Target, a zinc-binding protein from Bacteria (perhaps one domain of it): MPAPDKALLIELLEFPRKRILQSMEVTHCPHAVFFNDSDEQCLTCHQGMECIWMNQNDELVAVEQKSISELKQQLLIAVDFIDSSLSPHHLSRRQCQCDNCAWLRRVQEALS
Starting binder, a nanobody: EVQLVESGGGLVQAGGSLRLSCVASGITISGSAMAWYRQPPGNERDWVATILGDLTVYADSVKGRFTVSRDNAKNTLYLQMNSLEPEDTATYYCWDYRARIWGQGTLVTVSS

Modelled complex:
Amino acid sequence: MPAPDKALLIELLEFPRKRILQSMEVTHCPHAVFFNDSDEQCLTCHQGMECIWMNQNDELVAVEQKSISELKQQLLIAVDFIDSSLSPHHLSRRQCQCDNCAWLRRVQEALS
Amino acid sequence: EVQLVESGGGLVQAGGSLRLSCVASGITISGSAMAWYRQPPGNERDWVATILGDLTVYADSVKGRFTVSRDNAKNTLYLQMNSLEPEDTATYYCWDYRARIWGQGTLVTVSS
């Protein structure tokens, strides 16, 4: 079983998996959102880092095999995705009660 | 044109210190996740540290010895490396997750 700190980090990764997957455009992707570093379309794709992140974090087995430091790295990258995807209506994140802002506060506390 | 330029590498004795710089142009670093990676001779590129805003995470092999920081006025990312070991010998690269670009790298050689 994962250590207590590790279990929290794994739990925190669930939210961005769902949100990033929901936001991704799949209809124009020749690789079904599997990143191919030999394909120029993937190298210049506006959602390329989201694809890479999803490929590394999509399965629970892969997530559970990561070290605590790797989990923190993945969470910090996910913060950038979630933060950059917020609409202008979420500008006051310290006080906002939406799911994105609540998650961002949890991660910030866990990584500080 | 978006560009990252690393500098500050060199030859140093084990136990010594170096500070690397990564000067960004064409992008503003304060709003994005950035990272340091390193590639030891003959090996694959390894993650070293990631920073987003005030949050930092480090690989286990460098935690407590390396500190990443940012000077937004100079648009520059830093890596302070203390207590250097021969195993830290590598070409160090900075990376910007949003722009998905590397710098050209700066070589650090740590002699025993």

Residues are numbered sequentially along each chain as shown, not by an antibody scheme. Structures and outcomes alike are computer predictions drawn from modelled complexes of the two proteins, not measurements.

The site lies mostly on target helices. Its oily part includes Met49, Leu76, Ile77, Val79 and Leu111; its polar part includes Ser69, Lys72, Gln73, Asp80 and Gln108. In the starting model, the binder's CDR2 lies over Leu76 and its neighbors, with Leu52, Leu55 and Val57 supplying oily side chains. In CDR3, Tyr97 packs against Met49 and Ile77, Arg98 forms a salt bridge with Asp80, and Arg100 reaches the stretch from Cys45 to Met49. Framework residues Tyr37, Trp47 and Asp60 contact Gln73 and Ser69.

## Step 1: Tyr58→Ser + Tyr97→His

Problem: In CDR2, the backbone of Tyr58 hydrogen-bonds target Ser69. In CDR3, Tyr97 packs on Met49 and Ile77. What happens when both tyrosines are replaced?

Solution: The pair is expected to hurt, and the starting design remains the best design so far. Ser58 keeps the backbone hydrogen bond. His97 gains a hydrogen bond to Asp80 and touches Phe81, but leaves Met49, while Arg100 loses its bond to the backbone of Cys45. Two smaller side chains probably cover the surface less well, though the shares of the two mutations cannot be separated.

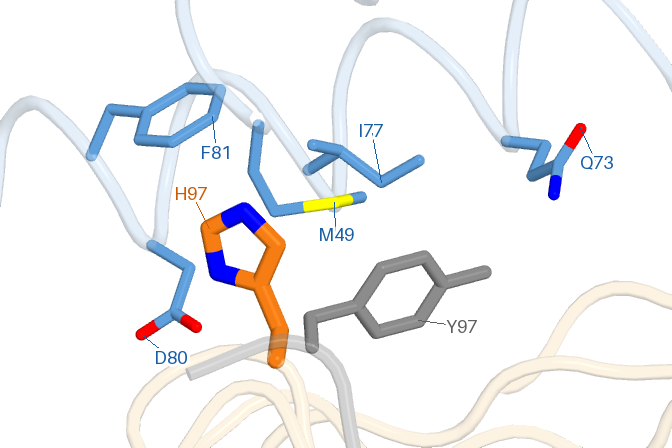
Tyr97→His, with the old side chain in gray, the new one in orange and target residues in blue, including Met49, Ile77 and Asp80. Throughout, dashed lines are the polar contacts of just the one model drawn; the discussion ignores those that don't recur across predictions.

## Step 2: Leu52→Phe

Problem: Leu52 in CDR2 packs on target Leu76, Val79 and Asp80. Can an aromatic ring take its place?

Solution: The calculation strongly disfavors Phe52, so Leu52 stays. The model finds no arrangement it trusts, which leaves no new contacts to read. Phe is as oily as Leu, so lost oiliness is not the answer, and the old contacts do not explain the size of the drop.

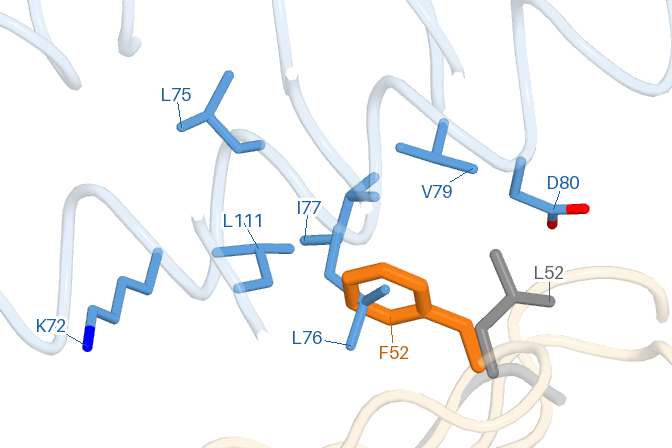
Leu52→Phe, laid onto the earlier design's pose, near target Leu76, Val79 and Asp80.

## Step 3: Ala33→Asn

Problem: Ala33 is a small CDR1 residue resting on target Asp80. How does a larger, polar side chain fare there?

Solution: Asn33 is predicted to be very harmful, and the best design so far keeps Ala33. The binding pose becomes unreliable. Asn is bulkier than Ala, so a lack of room beside Asp80 is a plausible cause.

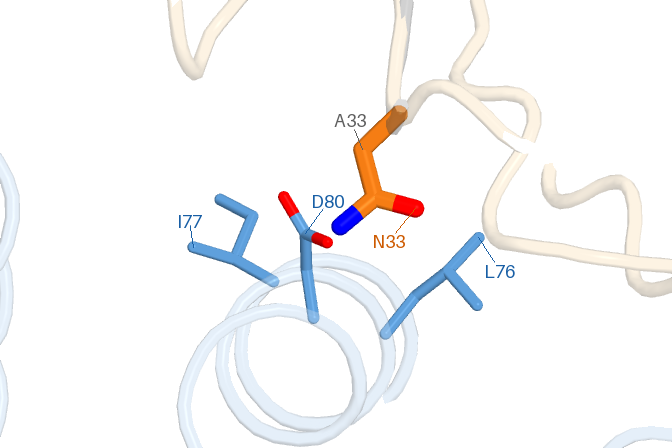
Ala33→Asn, laid onto the earlier design's pose, near target Leu76, Ile77 and Asp80.

## Step 4: Thr50→Asp

Problem: Thr50, in CDR2, packs on target Leu76. What does a negative charge do at this spot?

Solution: By the score, Asp50 is far inferior to Thr50, which is retained. No dependable pose emerges. A likely reason is that a charged group gains nothing from oily Leu76 and pays a price for being buried against it.

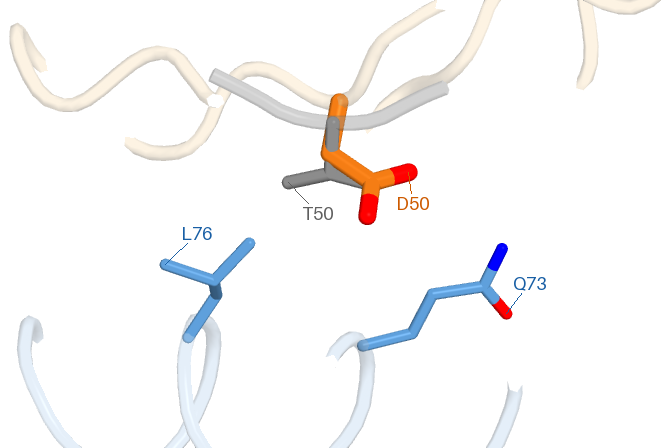
Thr50→Asp, near target Gln73 and Leu76.

## Step 5: Leu52→Asn + Arg100→Lys

Problem: Leu52 packs on target Leu76, Val79 and Asp80. Arg100, in CDR3, packs on Gly48 and Met49 and hydrogen-bonds the backbone of Cys45. One mutation swaps oily for polar, while the other keeps the positive charge. What is the joint effect?

Solution: The pair is expected to hurt badly, so neither mutation is carried forward. The model cannot place the binder with confidence. Polar Asn is a poor match for Leu76 and Val79, which may contribute, but the test does not divide the blame.

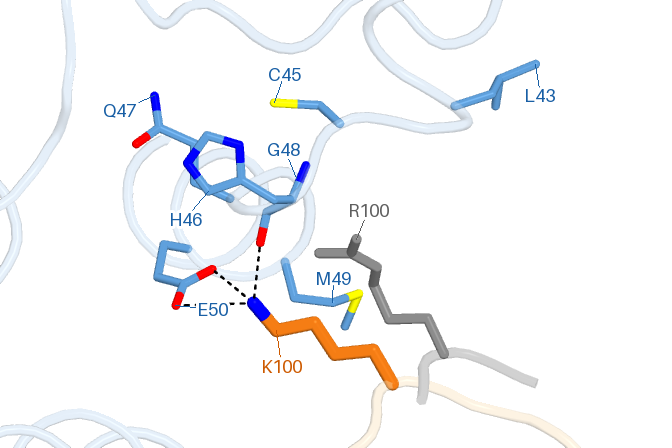
Arg100→Lys, near target Cys45, Gly48 and Met49.

## Step 6: Leu55→Val + Tyr58→His

Problem: Leu55, in CDR2, packs on target Leu76, Gln108 and Leu111. Tyr58 offers its backbone to Ser69. Does a trimmed oily residue work alongside a new ring?

Solution: The calculation disfavors this pair, and the best design so far is unchanged. Val55 still meets Leu76 and Leu111 but no longer Gln108. His58 keeps the backbone bond to Ser69. Nearby, Trp47 gains Glu70, and Val57 exchanges Gln73 for Ser69. The shorter Val probably reaches less of the surface, though His58 may share the cost.

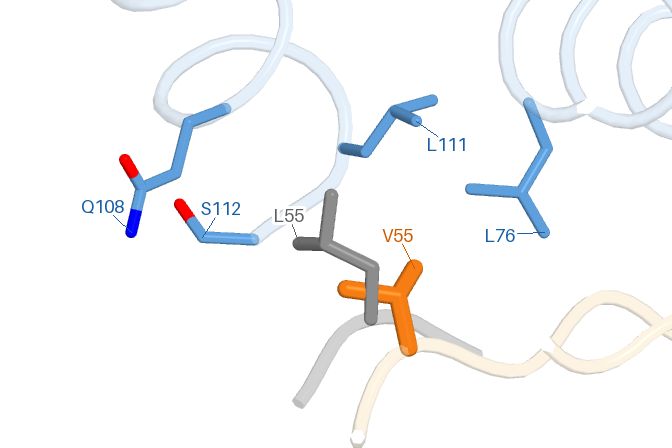
Leu55→Val, near target Leu76, Gln108 and Leu111.

## Step 7: Ala33→Ser + Tyr97→Phe

Problem: Ala33 rests on target Asp80, and Tyr97 packs on Met49 and Ile77. Here one hydroxyl is added and another removed. Does the interface tolerate the exchange?

Solution: This pair is predicted to be severely harmful, and both original residues stay. The pose cannot be trusted. Phe97 keeps an aromatic ring, so the loss of Tyr97's polar hydroxyl may matter, but Ser33 could equally be at fault.

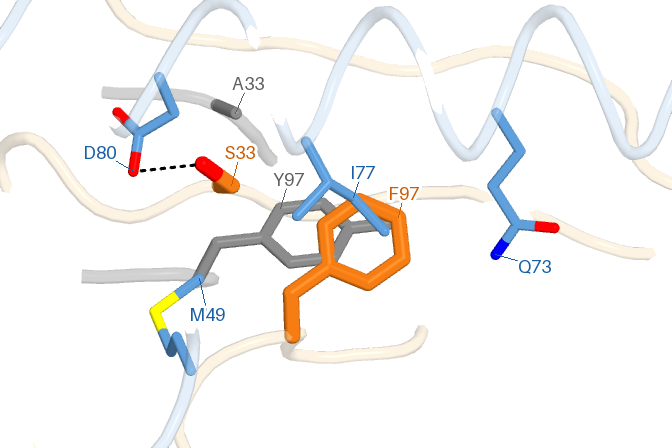
Tyr97→Phe and Ala33→Ser, near target Met49, Ile77 and Asp80.

## Step 8: Thr50→Met + Arg100→Leu

Problem: Thr50 packs on target Leu76. Arg100 packs on Gly48 and Met49 and hydrogen-bonds the backbone of Cys45. What if both become larger or oilier?

Solution: The double mutant is far inferior by the score and is set aside. No credible binding mode is left to inspect. Leu100 cannot make the hydrogen bond that Arg100 made, a likely part of the loss, while Met50's share is unknown.

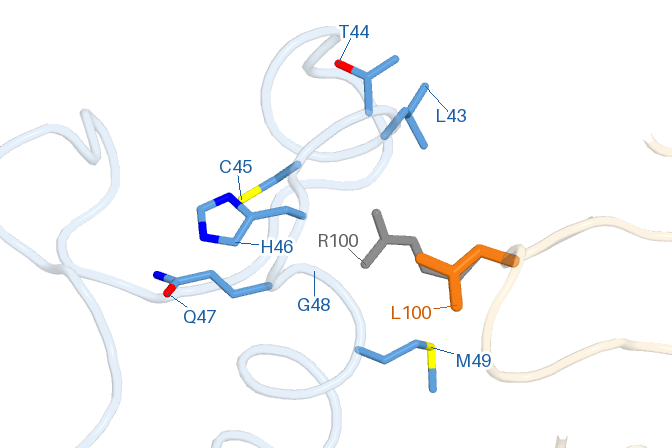
Arg100→Leu, laid onto the earlier design's pose, near target Cys45, Gly48 and Met49.

## Step 9: Ile51→Leu

Problem: Ile51, in CDR2, only grazes target Leu76. Does it matter which of two similar oily residues sits here?

Solution: Leu51 is expected to hurt a great deal, and Ile51 stays. The model gives no reliable pose. So slight a contact does not explain so large an effect. Leu and Ile differ mainly in shape, so the trouble may lie in how CDR2 itself packs.

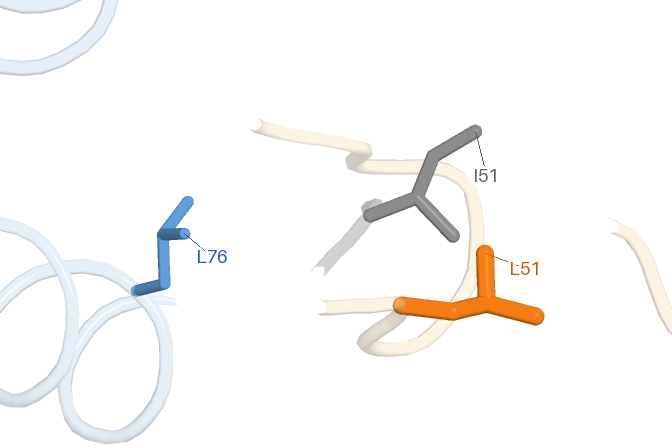
Ile51→Leu, near target Leu76.

## Step 10: Gly53→Asn

Problem: Gly53, in CDR2, has no steady contact with the target. What can a polar side chain do from there?

Solution: Asn53 is predicted to be helpful, and it becomes part of the best design so far. It makes no steady target contact of its own. Elsewhere, the side chain of Arg100 gains a hydrogen bond to the backbone of Leu43. Whether Asn53 causes that shift is unclear, and the contacts do not otherwise explain the gain.

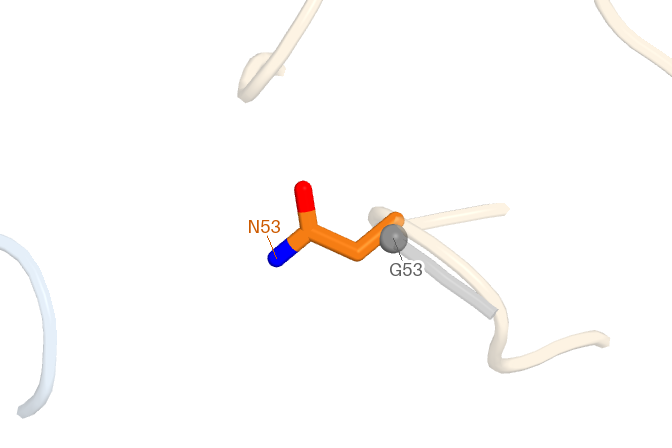
Gly53→Asn, with no target residue close enough to be drawn.

## Step 11: Ser32→Asn

Problem: Ser32, in CDR1, has no steady target contact. Does a longer polar side chain find a partner?

Solution: The mutation is predicted to be harmless but no improvement, so Ser32 stays. Asn32 only brushes Asp80, while the backbone of neighboring Ala33 gains a hydrogen bond to that same residue. So faint a touch probably adds little.

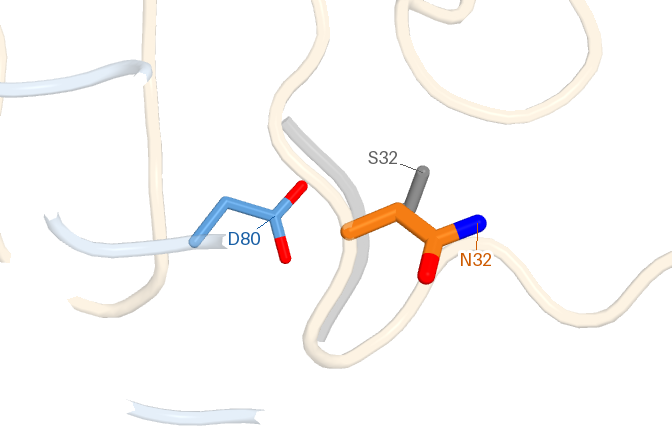
Ser32→Asn, near target Asp80.

## Step 12: Val57→Gly

Problem: Val57, in CDR2, packs on target Lys72, Gln73 and Leu76. What is left if its side chain is removed?

Solution: Gly57 is heavily disfavored by the calculation, and the best design so far retains Val57. The predicted pose falls apart. Gly has no side chain to cover Leu76, which probably accounts for at least part of the loss.

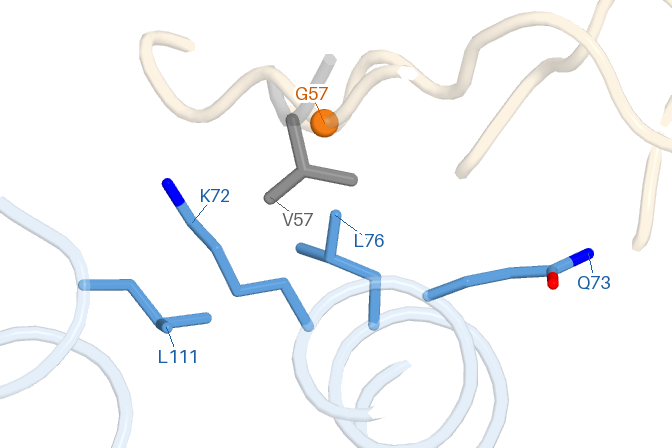
Val57→Gly, near target Lys72, Gln73 and Leu76.

## Step 13: Leu52→Tyr + Ala99→Arg

Problem: Leu52 packs on target Leu76, Val79 and Asp80. Ala99, in CDR3, has no steady target contact. How do a polar-tipped ring and an added positive charge perform together?

Solution: The pair is superior by the score, and both mutations join the best design so far. Tyr52 keeps all three of Leu52's contacts and adds packing and a hydrogen bond to Asp83. Arg99 still finds no steady partner, while Arg100 now also packs on Phe35 and Ile52. Tyr52's new bond, which neither Leu nor Phe could make, is a plausible source of the gain, but Arg99 was not tested apart from it.

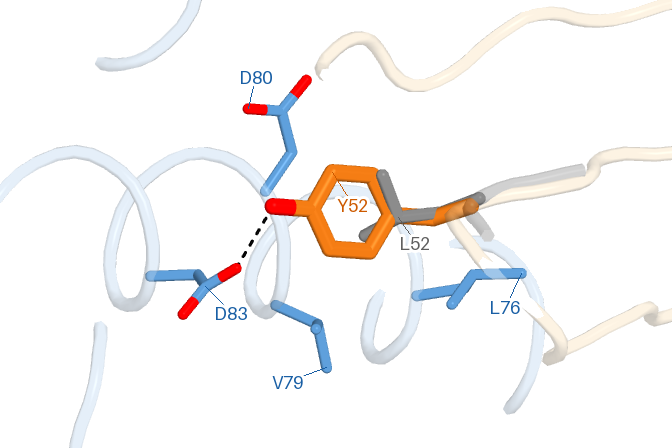
Leu52→Tyr, near target Leu76, Val79, Asp80 and Asp83.

## Step 14: Tyr52→Gly + Tyr58→Gln

Problem: Tyr52 now packs on target Leu76, Val79, Asp80 and Asp83, with a hydrogen bond to Asp83. Tyr58 still offers its backbone to Ser69. What follows when both rings go?

Solution: The pair is expected to hurt severely, so both tyrosines remain. No trustworthy pose survives. Gly52 has no side chain to replace the lost packing, a likely contributor, though Gln58 changes at the same time.

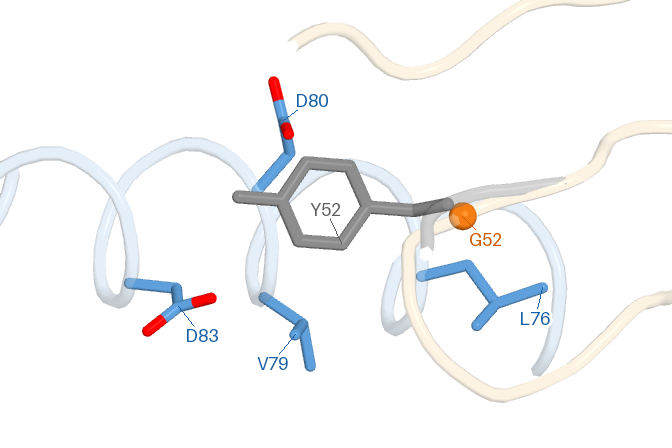
Tyr52→Gly, near target Leu76, Val79, Asp80 and Asp83.

## Step 15: Leu55→Val + Tyr97→Glu

Problem: Leu55 now packs on target Leu76 and Gln108. Tyr97 packs on Met49 and Ile77 and hydrogen-bonds Gln73. Can a smaller oily residue and a negative charge hold the same ground?

Solution: By the score this version is far inferior, and it is dropped. The binder moves to a different pose: Val55 packs on target Leu21, Val26 and Ala32, while Glu97 bonds to His31 and Asn36 and packs on Phe34. Charged Glu is a poor substitute for a ring against Met49 and Ile77, which may help explain the move, but Val55 is also involved.

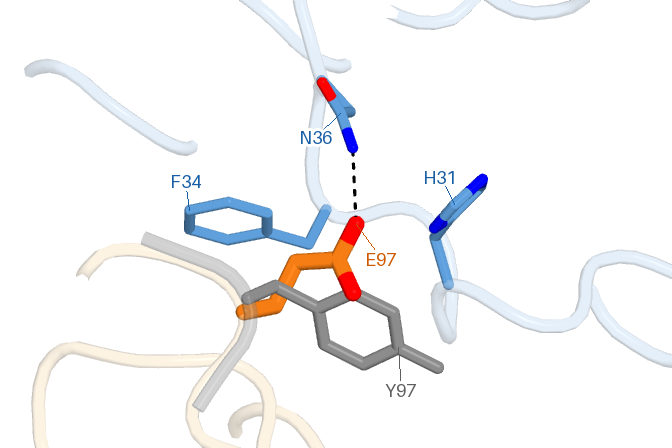
Tyr97→Glu, with the old binder laid onto the new pose, near target His31, Phe34 and Asn36.

## Step 16: Thr56→Met + Arg98→Leu

Problem: Thr56, in CDR2, grazes target Leu76 and Leu111. Arg98, in CDR3, packs on Met49 and forms a salt bridge with Asp80. What if both become oily?

Solution: The pair is predicted to be extremely harmful, and the best design so far does not change. The model offers no firm pose. Leu98 has no charge to pair with Asp80, probably a serious loss, although Met56 may add to it.

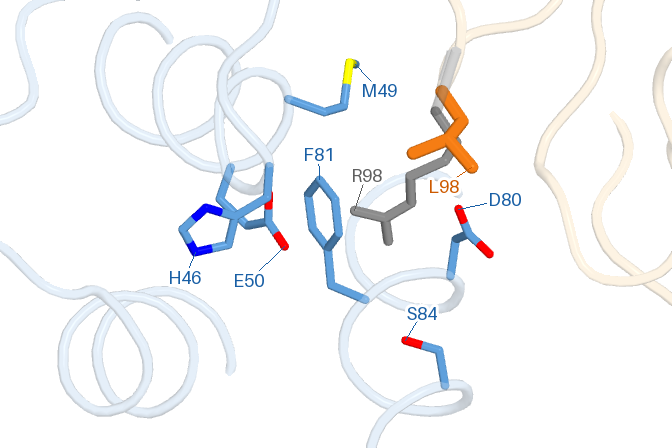
Arg98→Leu, near target Met49, Asp80 and Ser84.

## Step 17: Tyr52→Val + Val57→Ala

Problem: Tyr52 packs on target Leu76, Val79, Asp80 and Asp83 and hydrogen-bonds Asp83. Val57 packs on Lys72, Gln73, Leu76 and Leu111. How much do these two larger side chains matter?

Solution: The calculation neither favors nor disfavors the change, so the best design so far stays as it is. Val52 keeps Leu76, Val79 and Asp80 but loses Asp83. Ala57 keeps Lys72 and Leu76, and Arg100 no longer packs on Ile52. The remaining oily contacts may be enough, though one mutation could be masking the other.

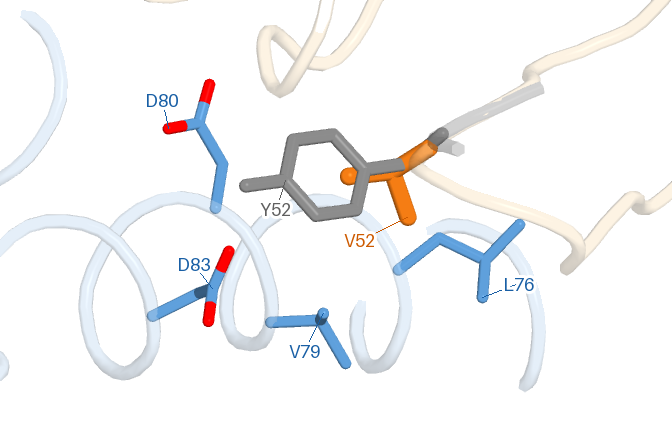
Tyr52→Val, near target Leu76, Val79, Asp80 and Asp83.

## Step 18: Tyr58→Asn + Arg100→Lys

Problem: The backbone of Tyr58 hydrogen-bonds target Ser69. Arg100 packs on Phe35, Gly48 and Ile52, and its side chain hydrogen-bonds the backbone of Leu43. Can two polar replacements serve as well?

Solution: The pair is inferior by the score, and neither mutation is kept. Asn58 merely skims Ser69. Lys100 still packs on Phe35, Gly48 and Ile52, adds Leu43, and bonds to the backbone of Cys45 instead. With Lys100 so well placed, the weakened contact at position 58 is the likelier cause, but the pair does not prove it.

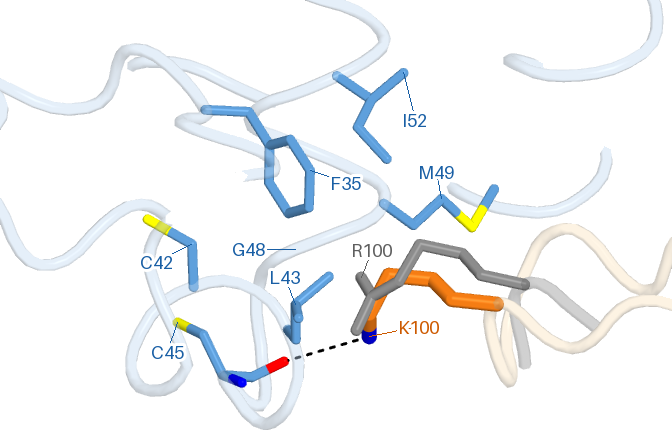
Arg100→Lys, near target Phe35, Leu43, Cys45 and Ile52.

## Step 19: Arg100→Pro

Problem: Arg100 packs on target Phe35, Gly48 and Ile52 and hydrogen-bonds the backbone of Leu43. What does a short, uncharged residue do in its place?

Solution: Pro100 is expected to hurt, and Arg100 stays. Pro100 packs only on Met49, and Arg98 loses its own contact with Met49. Pro is too short to reach as far as Arg and cannot make its side-chain hydrogen bond, which probably explains the loss.

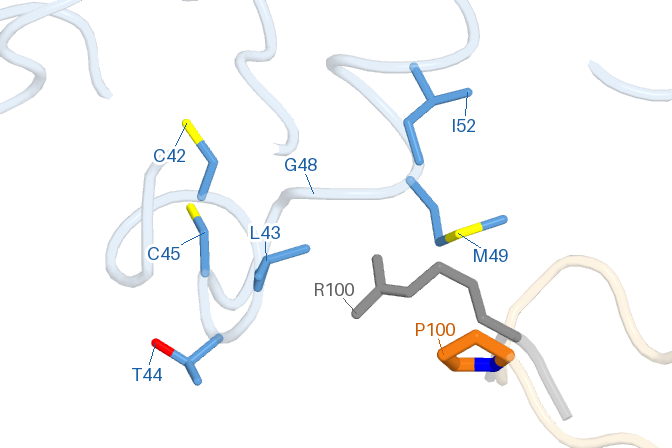
Arg100→Pro, near target Leu43, Gly48, Met49 and Ile52.

## The final design and what this target wants

The overall best is the design from step 13, carrying Leu52→Tyr, Gly53→Asn and Ala99→Arg. It is predicted to be far better than the start.

Final binder: EVQLVESGGGLVQAGGSLRLSCVASGITISGSAMAWYRQPPGNERDWVATIYNDLTVYADSVKGRFTVSRDNAKNTLYLQMNSLEPEDTATYYCWDYRRRIWGQGTLVTVSS

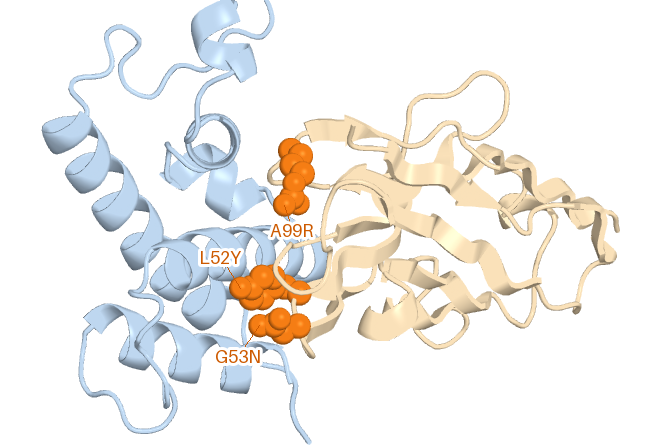
The whole final complex, with the target in pale blue, the binder in pale orange and the changed side chains as orange spheres.

The predictions favor a binder that covers Leu76 and its neighbors with CDR2. Position 52 accepts Leu, Tyr or Val in the right company. Tyr can add a bond to Asp83, but Val, tested alongside Ala57, scores about the same, so that bond may not be essential. Phe52 fails without a clear reason, and Asn and Gly fail in pairs. Position 57 wants at least a small oily side chain: Gly fails alone, while Ala is tolerated in a pair. Leu55 looks preferable to Val, which loses in two different pairs. Thr50 should not become Asp, and Ile51 is best left alone.

In CDR3, the predictions favor Tyr97 against Met49 and Ile77; His, Phe and Glu all lose, each with a partner mutation. Arg98 suits the negative charge of Asp80, though its replacement was tested only in a pair. Position 100 favors a long side chain able to hydrogen-bond the target's backbone. Pro loses there on its own, and Lys and Leu lose only in pairs.

Near Asp80, Ala33 should stay small: Asn fails alone, and Ser fails in a pair. Tyr58 is also worth keeping, since each replacement tested loses in company, even when the backbone bond to Ser69 survives. Finally, residues without steady contacts still deserve testing: Asn53 helps in the predictions for reasons its contacts do not show, and Arg99 arrives with a winning pair but has no proven credit of its own.